Designing a minibinder for a LytTR family regulator

How does a small protein grip a surface that mixes exposed backbone, greasy side chains and charges? Polar groups that give up water need new partners, and nonpolar groups need a close fit. This is the problem posed by our target, a LytTR family transcriptional regulator DNA-binding domain-containing protein from Paenibacillaceae. All structures and binding changes here are computed, and none is measured.

Target: MRLQILGLKVSGRTGDNSDFKWIDLDDVNYINLYRPSKSAEQIPVYHTSGGDFIPVLTLKDLSQALKPHGFIRMEKSTIVNRNRIKARKCSRTEIKIEFVDSCELSVSRRSRIK

Starting binder, 75 residues: NKVRRFMIAGKDGRGPRFDVEIEELPNDVIAITFRSEELGRVFLVLPPAREFERQFEAALDALRRYYPDGVENVN

The predicted pose of the binder on its target:
């Protein structure tokens, strides 16, 4: 059974319902926060093999809702799809994650040594 | 956790059937699932409650390609 989730386009929006697209959840590598402008507001973004999309939820709520689907919170600002991880490389200061589509993500390794 | 279940289908029985499930999650989040065994697909919408109507309508619009003659009895 193929699972798709509704996401909002990052760019090229017209302001109507066509701005929403079905995203294959299996194509999502990770979700993090970005600032779309110089505003103080950060919003979550799905990073997929087919581009970037915005959920409407907060990162906390999204983490909770997607946990049954293999998504884990790696730090306060990043949710990673465990099912898309190809390789991990740990160093003293970071964990580098390579996804099956060769996308890469680095996350901080701060408190994990304690 | 309140759960509502119903089905949608195309006009005159055309197009696939979707079993729809609406579940209230913590923190005023709603999970909407459209499941079609015929298509082998599950479509998930995760709006906050204040966005429910808007995102439900957007989801139906995005499923419209499966229903050339329109959708009947959505609720």
């Amino acid at each position: 059974m193929r699972l798709q989730i509704l996401g909002l386009k990052v760019s090229g929006r017209t302001g109507d319902n066509s701005d929403f697209k079905w995203i294959d959840l299996d194509d999502v590598n990770y979700i993090n926060l970005y600032r779309p402008s110089k505003s103080a507001e950060q919003i979550p973004v799905y990073h997929t093999s087919g581009g970037d999309f915005i959920p409407v939820l907060t990162l906390k709520d999204l983490s909770q809702a997607l946990k049954p689907h293999g998504f884990i919170r790696m730090e306060k600002s990043t949710i990673v799809n465990r099912n898309r991880i190809k390789a991990r490389k740990c160093s003293r200061t970071e964990i580098k994650i390579e996804f099956v589509d060769s996308c890469e993500l680095s996350v901080s390794r701060r408190s994990r040594i304690k | 956790n309140k759960v509502r279940r119903f089905m949608i289908a195309g006009k005159d029985g055309r197009g696939p059937r979707f079993d729809v499930e609406i579940e209230e999650l913590p923190n005023d989040v709603i999970a909407i699932t459209f499941r079609s065994e015929e298509l082998g697909r599950v479509f998930l919408v995760l709006p906050p409650a204040r966005e429910f109507e808007r995102q439900f309508e957007a989801a139906l619009d995005a499923l419209r390609r499966y229903y050339p003659d329109g959708v009947e009895n959505v609720n």

In the starting model, the binder's fourth strand pairs with the target strand from Arg2 to Leu6, while the binder's helix lies against target Asn17, Phe20 and Trp22. Each step makes replacements in the running best, initially this design, and is judged against it.

1. Problem: What follows from changing the binder's asparagine 27 to glutamine in a loop, leucine 46 to isoleucine in the fourth strand and leucine 63 to alanine in the helix? Solution: The set is computed to be strongly unfavorable. Asn27 starts out hydrogen-bonded to target Asp61 and Gln64, Leu46 rests on target Ile5, Leu57 and Ala65, and Leu63 meets target Trp22. The variant has no reliable placement, so its new contacts are unknown.

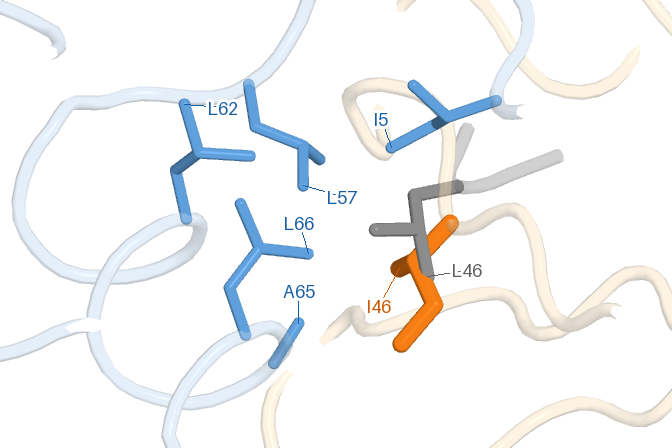
Binder leucine 46 to isoleucine, laid onto the earlier pose near target Ile5, Leu57 and Ala65, with the old side chain gray, the new one orange and target residues blue. Each close-up shows one of several predicted models, with close polar atoms joined by dashes; the text follows the consensus of the predictions, so the two can differ.

2. Problem: Suppose the binder takes phenylalanine 43 to isoleucine and leucine 44 to isoleucine in the fourth strand, plus glutamate 57 to phenylalanine in the helix? Solution: This is computed to be very unfavorable, and the pose becomes uncertain. In the running best, Phe43 lies against target Gln4 and Trp22, Leu44 touches target Leu3 and pairs with the target backbone, and Glu57 grazes target Asn17. Isoleucine suits strands, but its branch near the backbone may fit poorly here.

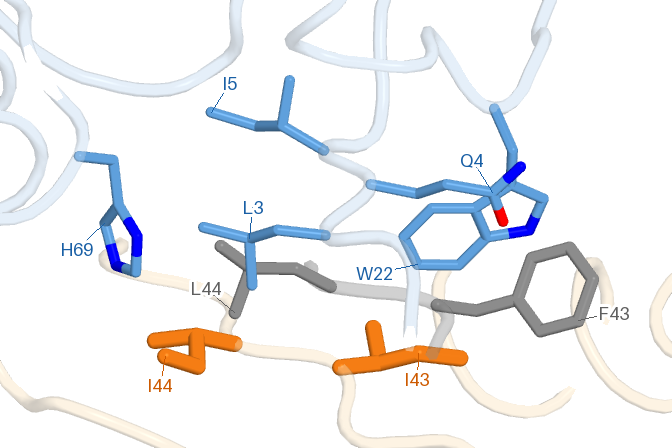
Binder phenylalanine 43 to isoleucine and leucine 44 to isoleucine, with target Leu3, Gln4, Ile5 and Trp22.

3. Problem: What about binder leucine 46 to isoleucine alongside aspartate 61 to proline in the helix? Solution: The pair is computed to be highly unfavorable, with no dependable pose. Binder Asp61 ordinarily rests against target Asn17. Proline lacks a backbone hydrogen-bond donor and could distort the helix, so the reshaping at position 46 cannot be blamed separately.

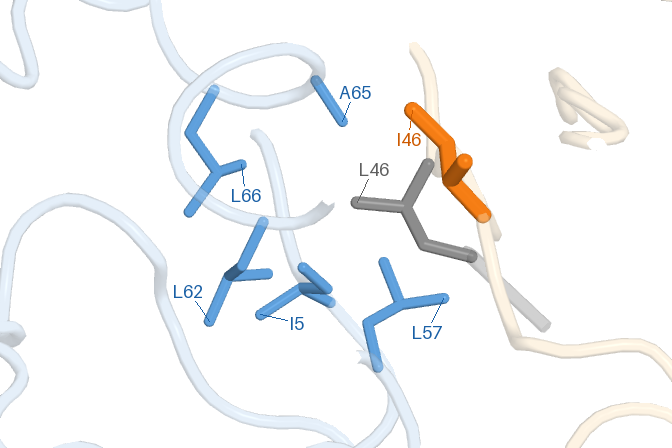
Binder leucine 46 to isoleucine, laid onto the earlier pose beside target Ile5, Leu57 and Leu66.

4. Problem: How does the binder fare with leucine 46 to tyrosine and, in the helix, arginine 54 to glutamine and glutamate 57 to aspartate? Solution: These replacements are computed to be unfavorable, and the placement is unresolved. Tyrosine may be too bulky for the nonpolar patch that leucine occupies. Shortening Arg54, which leans on target Phe20, and the peripheral Glu57 may also contribute.

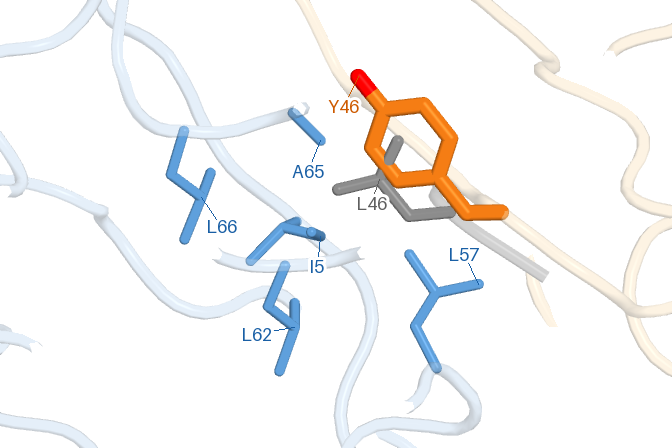
Binder leucine 46 to tyrosine, with target Ile5, Leu57 and Ala65.

5. Problem: What happens with binder valine 42 to serine in the fourth strand and aspartate 61 to serine in the helix? Solution: The outcome is computed to be unfavorable, without a trustworthy pose. Val42 touches target Met1 and Leu3 while its backbone bonds to target Arg2 and Gln4. Serine keeps those backbone groups but offers less surface for packing, as it also would beside target Asn17.

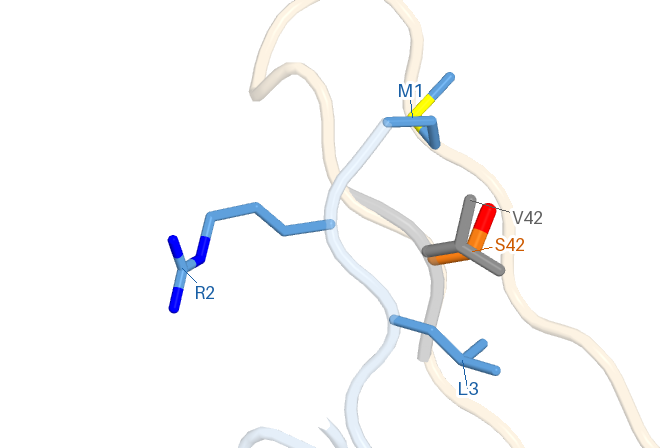
Binder valine 42 to serine, with target Met1, Arg2 and Leu3.

6. Problem: Where do binder proline 47 to serine, in the fourth strand, and asparagine 73 to isoleucine, in the fifth, lead? Solution: Together they are computed to be strongly favorable, and both enter the running best. Pro47 only brushes target Leu57, and serine brushes target Val56 as well. Position 73 has no lasting target contact either way, and binder Asn27 loses its bond to target Asp61. These contacts do not explain the gain; a more relaxed strand or steadier fold is possible.

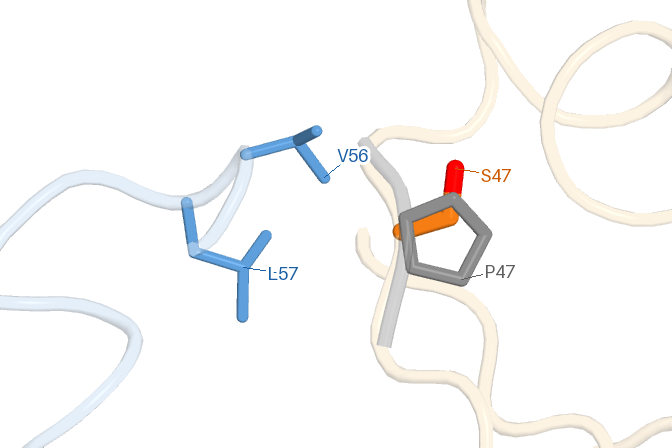
Binder proline 47 to serine, with target Val56 and Leu57.

7. Problem: What if the binder's helix receives glutamine 55 to valine, glutamate 57 to histidine and leucine 63 to tryptophan? Solution: The trio is computed to be very unfavorable, leaving no convincing pose. Before the change, Gln55 meets target Val56, Glu57 skims target Asn17 and Leu63 meets target Trp22. Valine is a poor helix former, and a large ring at 63 could crowd the target's own.

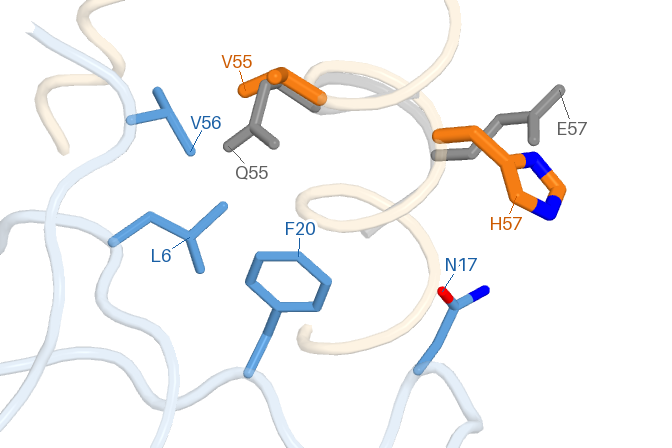
Binder glutamine 55 to valine and glutamate 57 to histidine, with target Asn17, Phe20 and Val56.

8. Problem: How do binder proline 16 to threonine in a loop, valine 42 to glutamate in the fourth strand and arginine 65 to glutamate in the helix combine? Solution: They are computed to be favorable, and all are carried forward. Glu42 preserves valine's backbone bonds and its packing against target Met1 and Leu3, presumably through its methylene groups. Positions 16 and 65 stay out of steady contact. The added negative charge might offset the repulsion between binder Arg41 and target Arg2, but the contacts reveal no cause.

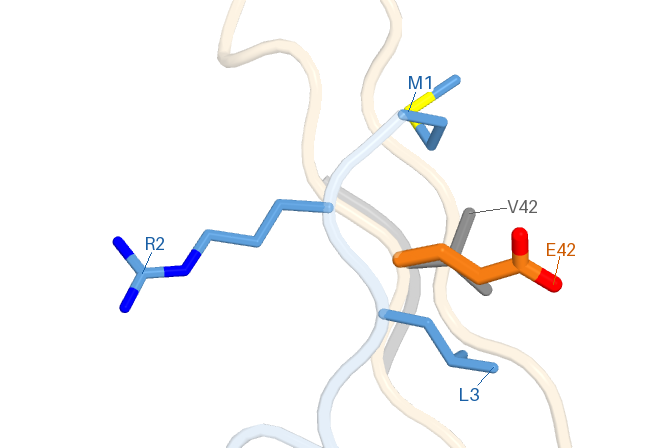
Binder valine 42 to glutamate, with target Met1, Arg2 and Leu3.

9. Problem: What comes of binder serine 36 to leucine, in the third strand, with leucine 63 to tyrosine? Solution: This pairing is computed to be strongly unfavorable, and its position on the target is uncertain. Ser36 makes only glancing contact with target Met1, while Leu63 sits against target Trp22. Both replacements add bulk that may have nowhere to go.

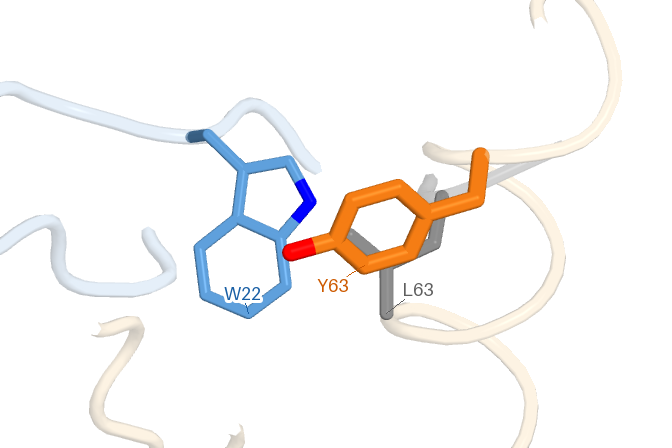
Binder leucine 63 to tyrosine, with target Trp22.

10. Problem: What is the effect of binder asparagine 27 to glycine and, in the fourth strand, proline 48 to alanine? Solution: It is computed to be unfavorable. Asn27, by now bonded again to both target Asp61 and Gln64, gives way to a glycine with no steady contact. Pro48 covers target Val56 and Leu57, whereas alanine just reaches Leu57, and binder Gln55 also leaves Val56. Lost polar and nonpolar contacts may share the cost.

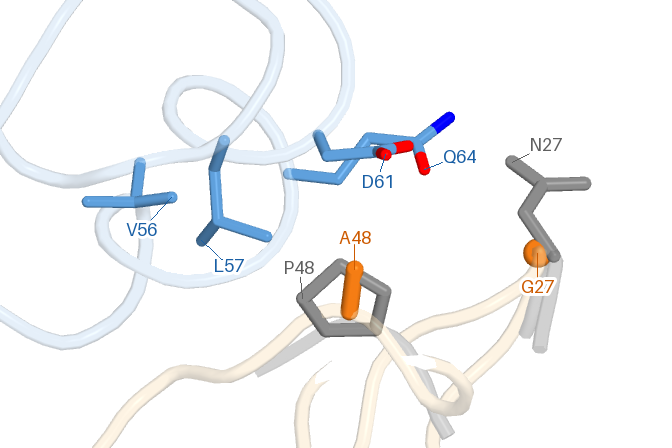
Binder asparagine 27 to glycine and proline 48 to alanine, with target Val56, Leu57, Asp61 and Gln64.

11. Problem: Within the binder's fourth strand, what do glutamate 42 to glutamine and leucine 44 to alanine do? Solution: They are computed to be highly unfavorable. Gln42 retains glutamate's contacts, though not its charge. Ala44 still bonds to the backbone of target Gln4 and Leu6 but gives up leucine's packing on target Ile5. Binder Leu46 loses Ile5 too, and binder Gly40 loses its backbone bond to target Arg2. Strand pairing seems to need side-chain support.

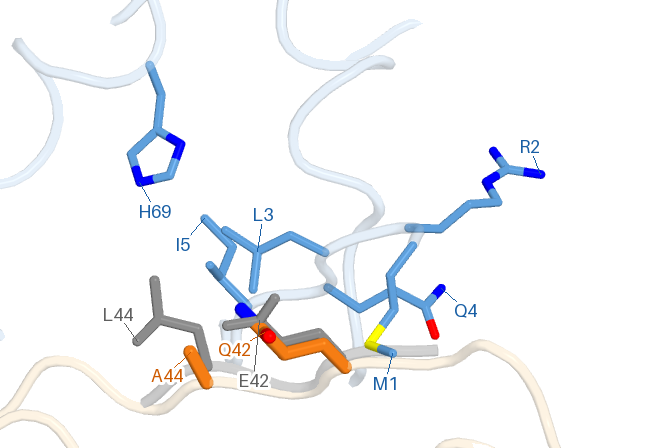
Binder glutamate 42 to glutamine and leucine 44 to alanine, with the target stretch from Met1 to Ile5.

12. Problem: And binder leucine 44 to aspartate with aspartate 61 to asparagine? Solution: The result is computed to be very unfavorable, with no reliable pose. Aspartate would put a charge where leucine meets target Ile5, probably at a steep cost in lost hydration. Binder Asp61 now hydrogen-bonds to target Asn17, and its amide counterpart might do so less well.

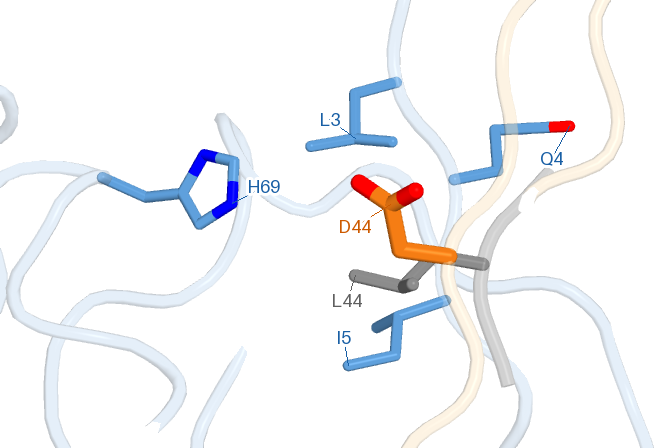
Binder leucine 44 to aspartate, laid onto the earlier pose near target Leu3, Gln4 and Ile5.

13. Problem: How does the binder respond to valine 45 to tyrosine in the fourth strand, with arginine 54 to isoleucine and alanine 59 to leucine in the helix? Solution: The response is computed to be strongly unfavorable, and no clear pose emerges. Val45 fits against target Leu6 and Trp22, and Ala59 touches the same tryptophan, so enlarging both may overfill the space. Arg54 by now only grazes target Phe20.

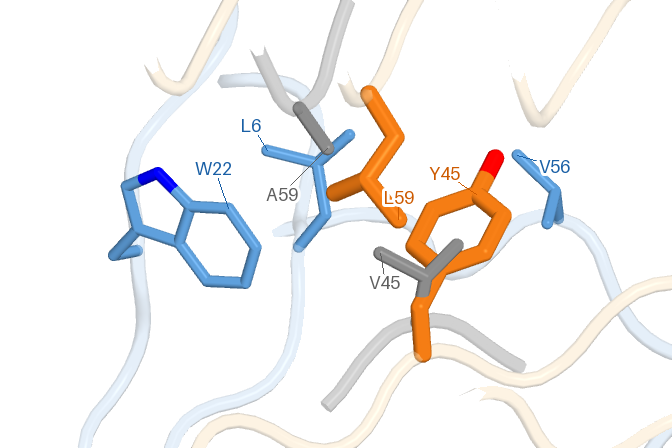
Binder valine 45 to tyrosine and alanine 59 to leucine, with target Leu6, Trp22 and Val56.

14. Problem: What results from binder phenylalanine 43 to tyrosine, leucine 46 to alanine and alanine 59 to proline? Solution: This combination is computed to be very unfavorable and cannot be placed with confidence. Alanine could hardly span target Ile5, Leu57, Ala65 and Leu66 as Leu46 does. Near target Trp22, proline may bend the helix, and tyrosine adds a hydroxyl needing a partner.

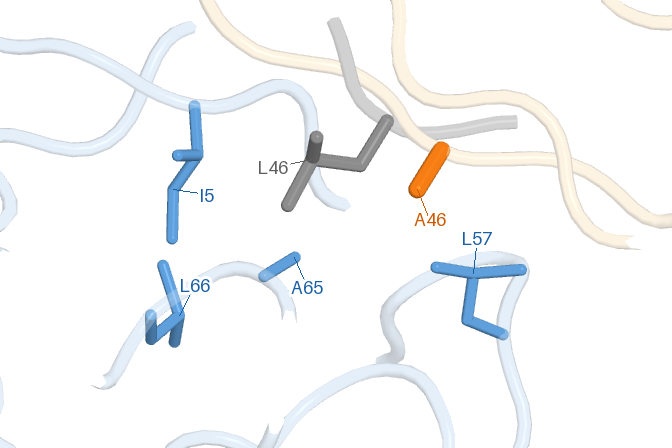
Binder leucine 46 to alanine, with target Ile5, Leu57, Ala65 and Leu66.

15. Problem: Suppose we make binder valine 29 to phenylalanine, in the third strand, and phenylalanine 43 to methionine? Solution: These are computed to be highly unfavorable, with an uncertain pose. Val29 nestles against target Leu57 and Asp61, where a ring may not fit. Methionine, meanwhile, lacks the flat face that Phe43 offers target Gln4 and Trp22.

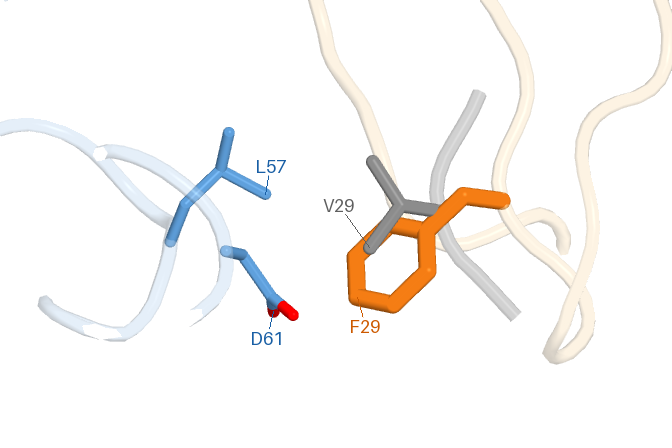
Binder valine 29 to phenylalanine, with target Leu57 and Asp61.

16. Problem: What of binder phenylalanine 43 to leucine with alanine 59 to phenylalanine? Solution: The exchange is computed to be strongly unfavorable, again without a dependable pose. Both original residues touch target Trp22. Moving the ring from strand to helix may leave a gap on one side and crowding on the other.

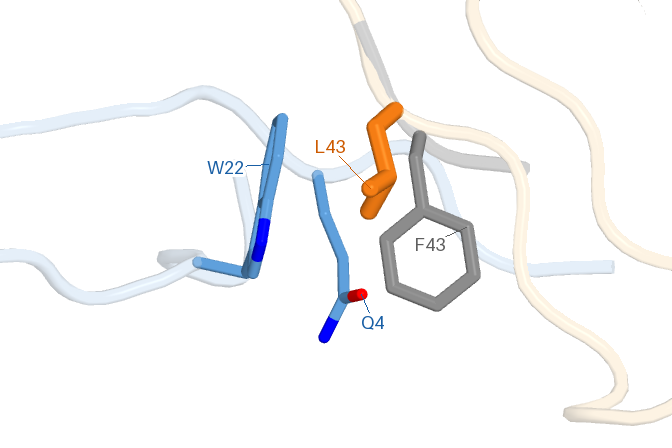
Binder phenylalanine 43 to leucine, with target Gln4 and Trp22.

17. Problem: How does binder phenylalanine 43 to methionine fare with leucine 63 to glutamine? Solution: The pair is computed to be very unfavorable. Met43 keeps target Trp22 but loses target Gln4, and polar Gln63 only skims the tryptophan that leucine packs against. Binder Ala62 loses its backbone hydrogen bond to Trp22. Binder Phe34 gains contact with that ring, apparently too little to compensate.

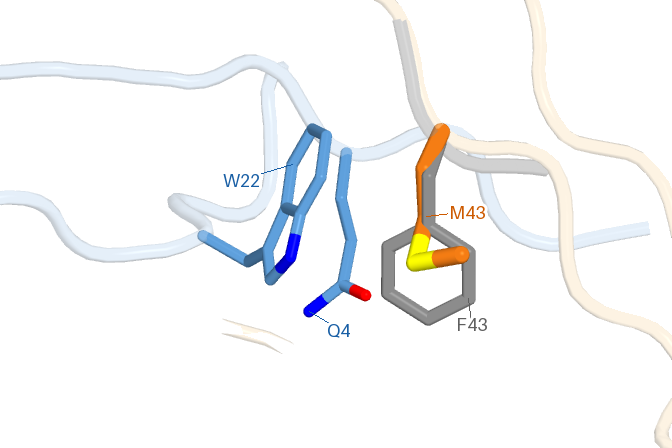
Binder phenylalanine 43 to methionine, with target Gln4 and Trp22.

18. Problem: What follows from binder asparagine 1 to histidine and valine 3 to arginine in the first strand, plus glutamate 53 to aspartate in the helix? Solution: The set is computed to be roughly neutral, and the running best stands. None of these positions holds a steady target contact before or after, which may explain the tolerance. Binder Asn27 loses its bond to target Gln64 without evident penalty.

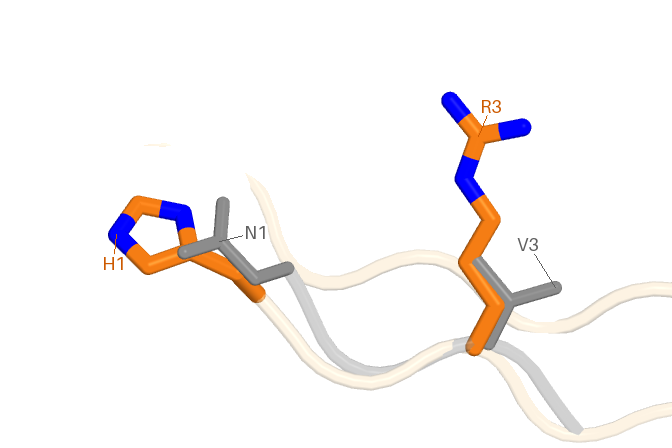
Binder asparagine 1 to histidine and valine 3 to arginine, with no target residue close enough to be drawn.

The best design overall comes from step 8 and carries Thr16, Glu42, Ser47, Glu65 and Ile73. Its interface is confidently modelled, and it is computed to be much more favorable than the start.

Final binder: NKVRRFMIAGKDGRGTRFDVEIEELPNDVIAITFRSEELGREFLVLSPAREFERQFEAALDALREYYPDGVEIVN

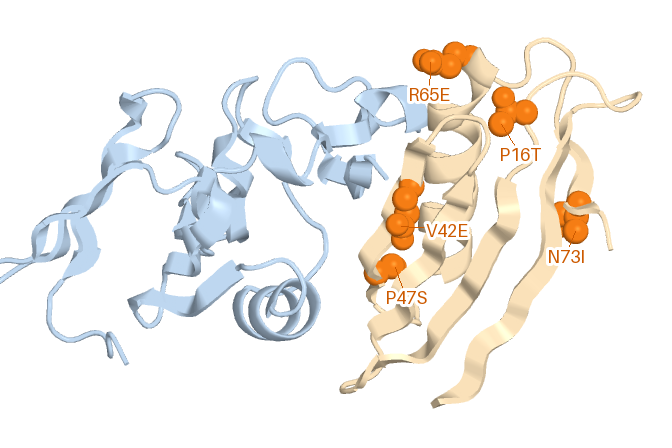
The final complex, with the target pale blue, the binder pale orange and side chains that differ from the start as orange spheres.

What does this target want? Since replacements always come in groups, single-position preferences are inferences. The predictions favor a binder strand whose backbone at Gly40, Glu42 and Leu44 pairs with target Arg2, Gln4 and Leu6. Binder position 42 accepts valine or glutamate against target Met1 and Leu3. Leucines at binder 44 and 46 cover target Ile5, with the latter reaching target Leu57, Ala65 and Leu66.

Around target Trp22, the predictions favor aromatic Phe43, compact Val45, small Ala59 and Ala62, and nonpolar Leu63 on the binder. At the edges, they favor keeping binder Val29 and Pro48 against target Leu57, binder Asp61 beside target Asn17, and polar binder Asn27 near target Asp61 and Gln64. Binder Ser47 and Ile73 are favored as a pair, as are Thr16, Glu42 and Glu65 as a group. The things to avoid are extra bulk at snug contacts, shrinking the packing leucines or making them polar, and proline within the helix.